Mutating a nanobody against 1,4-alpha-glucan branching enzyme

The target, 1,4-alpha-glucan branching enzyme or a domain of it: MSDARTTTDHDEIRRWAEARGGHPAAVKATHKGGDAGILRIDFDDGEPDPGLERISWEDFFRKFDETAIAFLHQDKTADGKTSRFFKFVRREEG

The starting nanobody: EVQLVESGGGLVQAGGSLRLSCVASGIIDDSTDMAWYRQPPGNERDWVATIFYGAIYYADSVKGRFTVSRDNAKNTLYLQMNSLEPEDTATYYCWDWDYRIWGQGTLVTVSS

Structure prediction before any mutation:
Amino acid sequence: MSDARTTTDHDEIRRWAEARGGHPAAVKATHKGGDAGILRIDFDDGEPDPGLERISWEDFFRKFDETAIAFLHQDKTADGKTSRFFKFVRREEG
Amino acid sequence: EVQLVESGGGLVQAGGSLRLSCVASGIIDDSTDMAWYRQPPGNERDWVATIFYGAIYYADSVKGRFTVSRDNAKNTLYLQMNSLEPEDTATYYCWDWDYRIWGQGTLVTVSS
């Protein structure tokens, strides 16, 4: 049914984003003093997300690991088109 | 498709308080990234606050005066606004980071 997958693998996340024109980003107002703040992926086209600023993958993954979150991503929509849906979730112990 | 509906705006005197509500049409939970933004007349939308897994972040301009809370059982995000100033006059918007959608907004006017 759903093609959504959850990962903590940095290369998987980077490849997913870059294949879709996505860039590592943070909510600008929360990006202070070496703290990347609230993480997002900012896509080159489509609807603009409010108040983002782009950051390096290095800073993105440092914060990602520090926060102990995982990346839930959908690769394809139900009709087979490339999906840009993602969500940050807590890492769960299985 | 998720929809967001804000309410609670109105005209209030400086120093007053208002509580805004944002009701989501879908299920929200602790993992749902949500935010409040505001758009002062003639200006761009400014970030006000974000909630994610109980962590709450505020813009410096509202810290100590505004409080965000969320009631997942009611699918509702709240913004309690105290010690309101004329500079707080704006249309306040609820934003869902997961689905990247806005509510329609609720107008807050703070008179001196």

The target site spans strand residues V27, R40, F43, I69 and F86 to R90, helical A29 and T30, and neighboring loops. Both chains are numbered sequentially, without an antibody numbering scheme. All structures and binding effects here come from prediction, not measurement. Each design is built on and compared with the parent sequence, the best so far, which changes only where stated. Mutations are always in the binder.

1. The mutation is R to N at position 100 in CDR3, where arginine forms a salt bridge with target D49. Taken on its own, it is predicted to disfavor binding. No reliable complex emerges, probably because the short, neutral asparagine cannot replace the charge pairing.

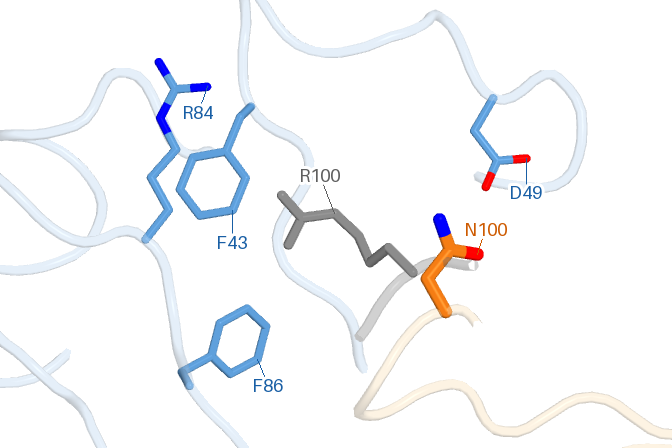
R to N at position 100 near target F43, D49, R84 and F86, with the old side chain gray, the new one orange and target residues blue. The close-ups each come from a single predicted structure, whose polar contacts are dashed; the description keeps to bonds found in a majority of the models.

2. A to S at position 55 changes a CDR2 residue with no steady target contact. The variant is predicted to bind about as well as the parent sequence. Serine also stays clear of the target, and a new hydrogen bond from binder R100 to the target E47 backbone brings no evident gain.

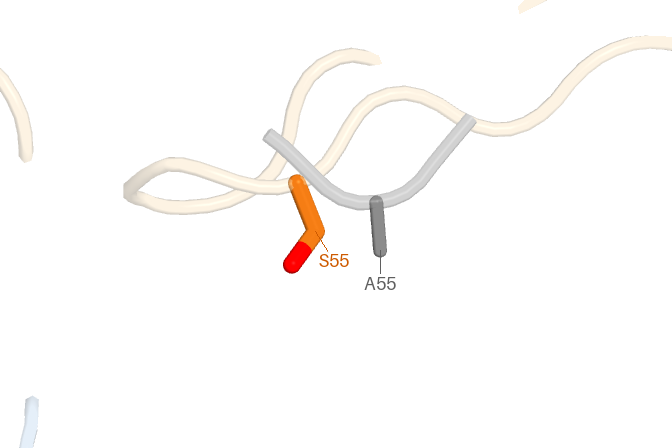
A to S at position 55, with no target residue near enough to draw.

3. This design combines T to S at position 50, Y to F at 53, Y to E at 57 and D to F at 98. The old residues touch target I38; V89 and R90; T30 and I38; and K87, respectively. The predicted verdict is an impaired binder. Its placement is uncertain, and the lost salt bridge to target K87 is only one possible cause.

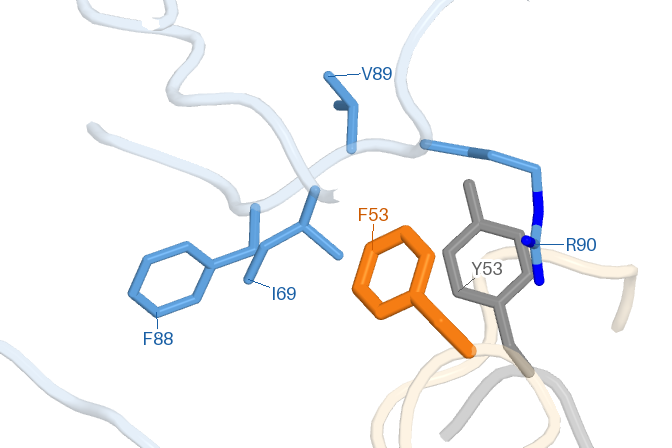
Y to F at position 53, with target I69, F88, V89 and R90.

4. Y to F at position 53 now comes alone, replacing a CDR2 tyrosine that lies against target V89 and R90 and hydrogen-bonds to R90. The modelled hold on the target stays about as it was. Phenylalanine loses those bonds but adds target I69 and F88, while binder D33 loses its salt bridge. Extra nonpolar contact may offset the polar losses.

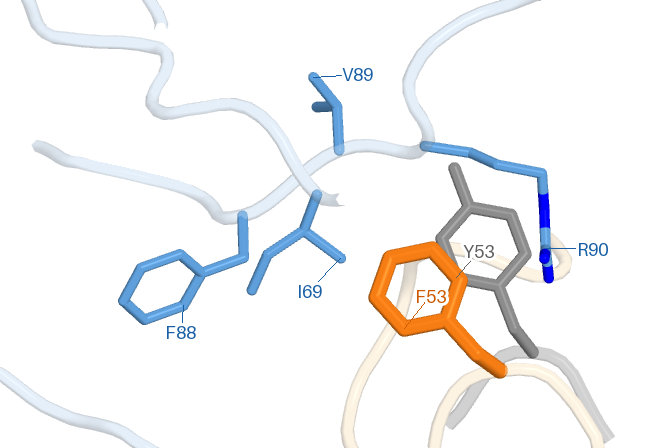
Y to F at position 53 beside target I69, F88, V89 and R90.

5. D to Q at position 33 in CDR1 removes a salt bridge with target R40. This design is predicted to bind more strongly and becomes the parent sequence. Glutamine hydrogen-bonds to the same arginine. The contacts do not explain the gain, though a neutral amide may be cheaper to bury than a carboxylate.

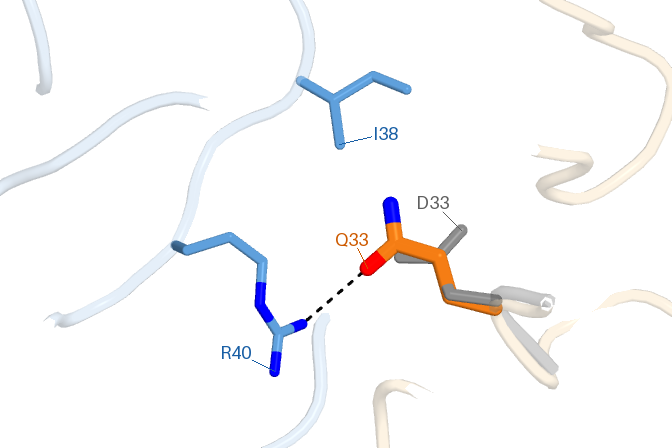
D to Q at position 33, with target I38 and R40.

6. Y to Q at position 57 accompanies R to M at 100. The tyrosine rests on target I38, and the arginine engages target E47 and D49. For predicted binding, the pair is highly detrimental. No dependable pose results, which echoes the loss of arginine in design 1, although position 57 may contribute.

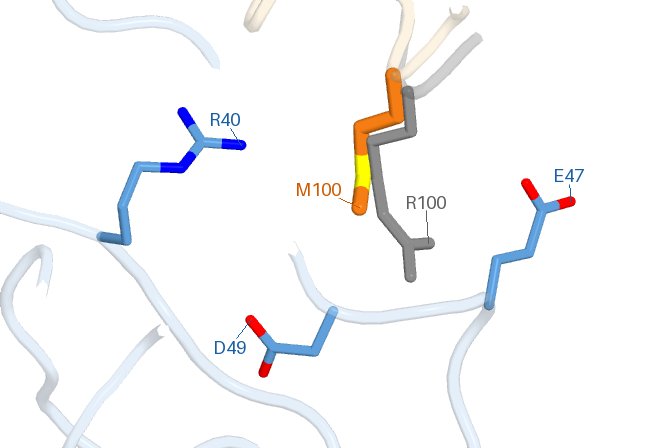
R to M at position 100, with target R40, E47 and D49.

7. Four aromatics change: F to L at position 52, Y to R at 53, W to F at 97 and Y to S at 99. The first two cover target I69 and F88 to R90, the tryptophan spans target V27, R40, D49, P50 and L52, and the last touches target F85. Together they strongly disfavor binding in the model. The complex is poorly defined, perhaps because both loops lose ring surface at once.

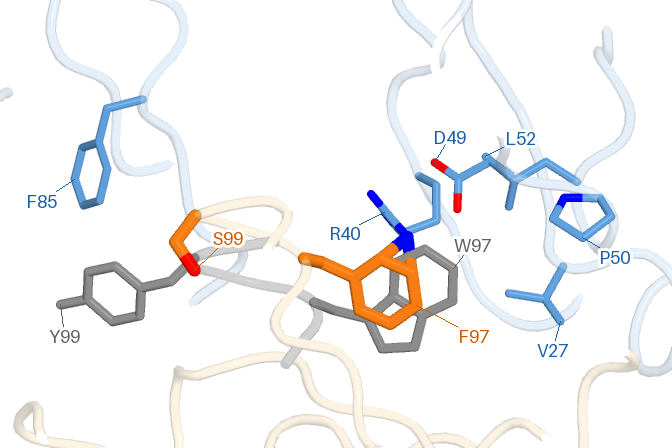
W to F at position 97 and Y to S at 99, with target V27, R40, D49, P50, L52 and F85.

8. W to A at position 97 removes the large ring beside target V27 and R40, and D to M at 98 removes the salt bridge with target K87. The variant is a weaker predicted binder. The pose shifts: alanine only grazes target F86, methionine meets target F85 and K87, and binder R100 loses its bridge to target D49. New contacts elsewhere apparently fail to compensate.

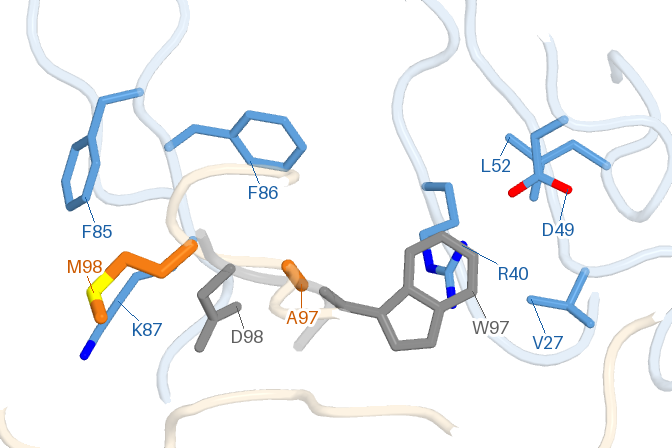
W to A at position 97 and D to M at 98, with target V27, R40, D49 and F85 to K87.

9. W to Y at position 97 puts a smaller ring in the space bounded by target V27, R40, D49, P50 and L52. The computed verdict is a roughly equivalent binder. Tyrosine retains target V27 and R40, including the hydrogen bond from its own backbone to R40, suggesting that these are the contacts that matter most.

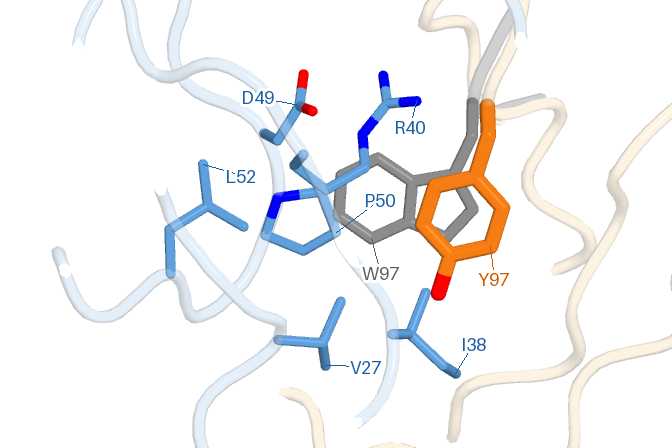
W to Y at position 97, with target V27, I38, R40, D49, P50 and L52.

10. D to E at position 98 and R to M at 100 alter the salt-bridge partners of target K87 and D49. The predicted hold is far looser. No trustworthy pose is found. Glutamate preserves its charge, so the missing arginine is the likelier cause, but the two are not separated.

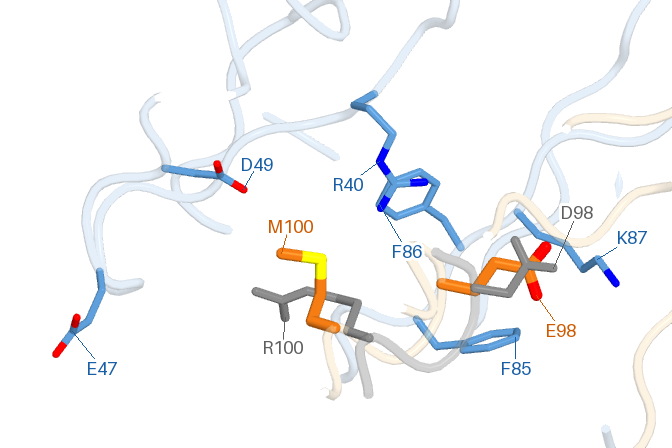
D to E at position 98 and R to M at 100, with target R40, E47, D49 and K87.

11. The mutations are Q to R at position 33, Y to W at 53, G to Y at 54 and Y to T at 57. The old residues bond to target R40, cover V89 and R90, skim R90 and touch I38, respectively. This design is expected to bind much more weakly. It has no convincing placement, possibly because of crowding in CDR2 or repulsion between the new arginine and target R40.

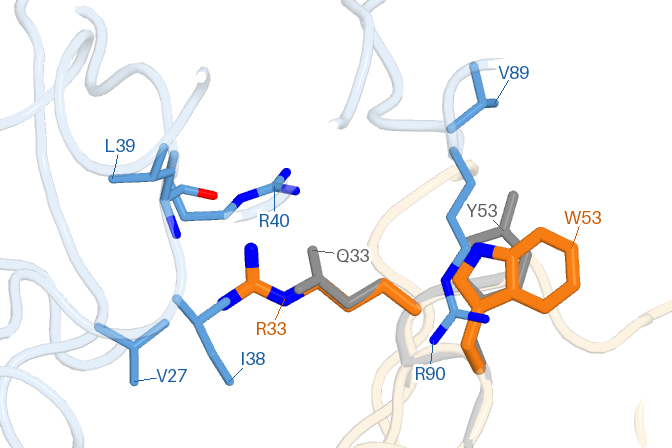
Y to W at position 53 and Q to R at 33, overlaid on the parent pose, with target I38, R40, V89 and R90.

12. S to Y at position 31 joins W to L at 95, W to N at 97 and Y to V at 99. The serine hydrogen-bonds to target K87, while the rings contact a surface including target P50, R40 and F85. The set is highly detrimental to modelled binding. The pose is unresolved, and either added bulk in CDR1 or lost CDR3 packing could be responsible.

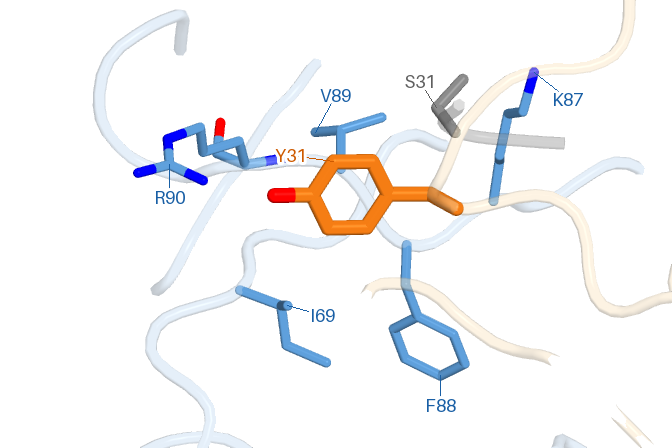
S to Y at position 31, with target I69 and K87 to R90.

13. D to Q at position 98 neutralizes the partner of target K87. Taken alone, it appears in the model to disfavor binding. Glutamine lies against target F85 and K87 without a salt bridge, and binder Y99 loses target F85. The charge pair probably matters, consistent with designs 3 and 8.

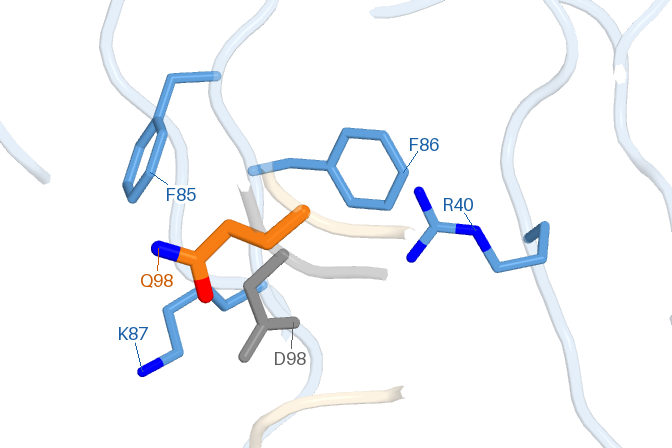
D to Q at position 98, with target R40, F85, F86 and K87.

14. This design carries Q to V at position 33, F to R at 52, Y to W at 53 and Y to R at 57. The old residues contact target R40; I69 and F88; V89 and R90; and I38, respectively. It is a far weaker predicted binder. No clear pose emerges, plausibly because arginines suit these nonpolar surfaces poorly.

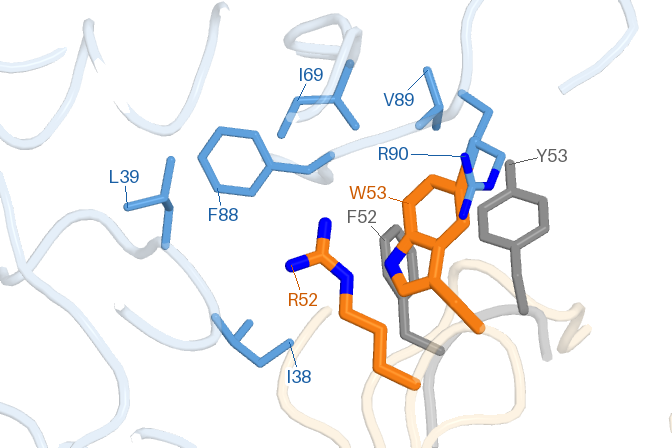
Y to W at position 53 and F to R at 52, with target I38, I69 and F88 to R90.

15. G to D at position 54, A to S at 55, W to Y at 97 and Y to R at 99 come together. Glycine skims target R90, alanine has no steady partner, tryptophan covers the patch around target R40, and tyrosine touches target F85. The predicted verdict is an improved binder, and this becomes the parent sequence. D54 forms a salt bridge with target R90, S55 brushes target I38, Y97 keeps most of the tryptophan's contacts, and R99 has no lasting contact. Since the mutations at 55 and 97 were each neutral alone, the new bridge is a plausible, though unisolated, explanation.

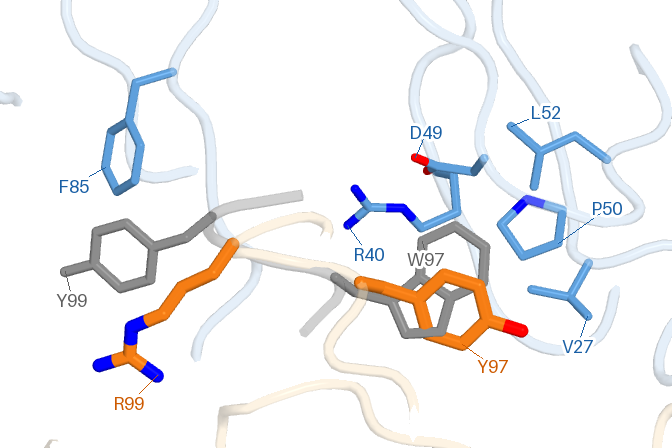
W to Y at position 97 and Y to R at 99, with target V27, R40, D49, P50, L52 and F85.

16. Y to A at position 53 removes the ring lying on target V89 and R90. The modelled hold is looser. Alanine hardly reaches target R90. Because phenylalanine was tolerated in design 4, the ring seems more important than its hydroxyl.

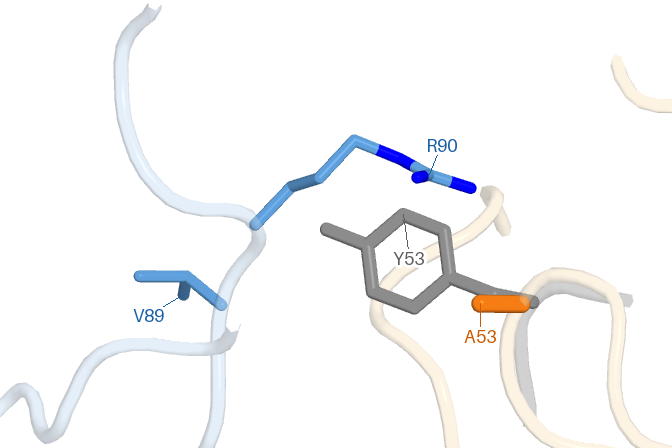
Y to A at position 53, with target V89 and R90.

17. T to S at position 50 is paired with Y to E at 57. Threonine touches target I38, while tyrosine now contacts target T30, G37 and I38 and hydrogen-bonds to target D35 and K63. The design is predicted to bind more strongly and becomes the parent sequence. Serine only grazes target I38, glutamate has no steady partner, and binder Q33 loses its hydrogen bonds. Binder F52 and D98 gain packing on target V89 and K87, but the contacts do not readily explain the improvement. Both mutations were in design 3, which points toward D to F at 98 as the problem there, although the parent differed.

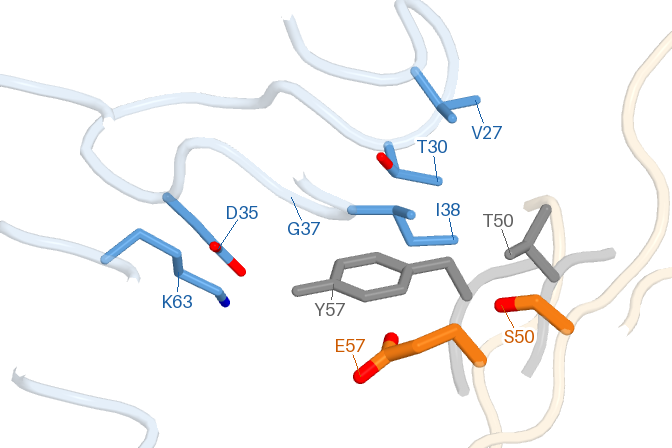
Y to E at position 57 and T to S at 50, with target T30, D35, G37, I38 and K63.

18. F to V at position 52 shrinks the side chain on target I69, F88 and V89, and D to T at 54 removes the bridge to target R90. For computed binding, the pair is highly detrimental. The complex cannot be placed with confidence, and either loss could account for that.

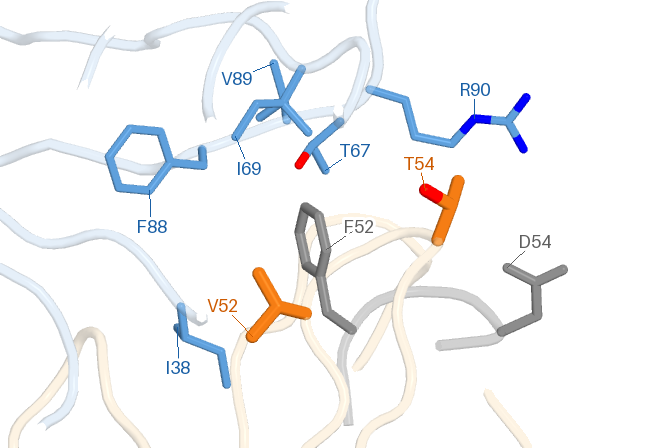
F to V at position 52 and D to T at 54, with target I38, I69 and F88 to R90.

19. S to Y at position 31 and D to N at 54 replace the partners of target K87 and R90. Together they are predicted to disfavor binding strongly. No reliable pose remains. Tyrosine may be too bulky, as suspected in design 12, and asparagine lacks the charge to pair with the target arginine.

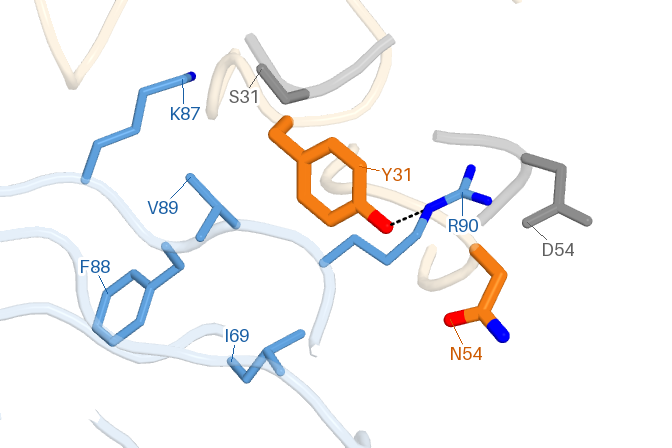
S to Y at position 31 and D to N at 54, with target I69 and K87 to R90.

The best design overall is design 17, which also carries the mutations of designs 5 and 15. It has a confidently modelled interface and is predicted to bind far better than the starting nanobody.

Its sequence: EVQLVESGGGLVQAGGSLRLSCVASGIIDDSTQMAWYRQPPGNERDWVASIFYDSIEYADSVKGRFTVSRDNAKNTLYLQMNSLEPEDTATYYCWDYDRRIWGQGTLVTVSS

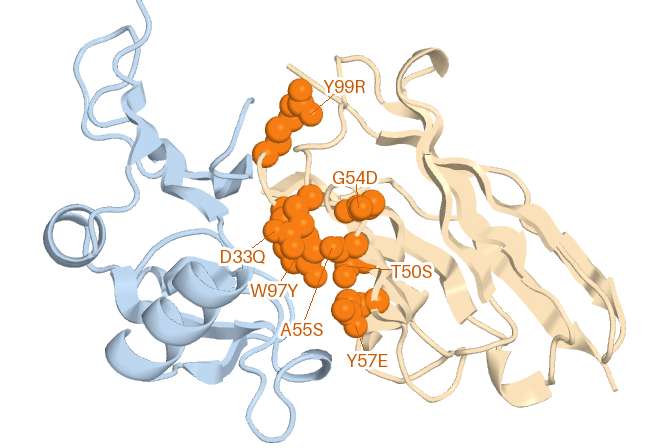
The final complex, with the target pale blue, the binder pale orange and side chains that differ from the start as orange spheres.

The predictions favor a binder that pairs charges around aromatic packing. The clearest charge preferences are binder R100 opposite target D49 and binder D98 opposite target K87. Binder D54 opposite target R90 also looks valuable, though it is never changed alone. Position 53 favors tyrosine or phenylalanine over target V89 and R90, and position 97 favors tyrosine or tryptophan over target V27 and R40. On evidence from combined mutations, F52 is best kept against target I69, F88 and V89, and the small S31 beside target K87.

The binder framework supplies further contacts, untested here: Y37 and W102 on target P50, W47 on target A29 and T30, and D60 with target K32. Position 33 favors glutamine over aspartate, and positions 57 and 99 can do without their rings. The changes to avoid are neutralizing the charges at 54, 98 or 100, stripping the rings from 52, 53 or 97, and probably adding bulk at 31.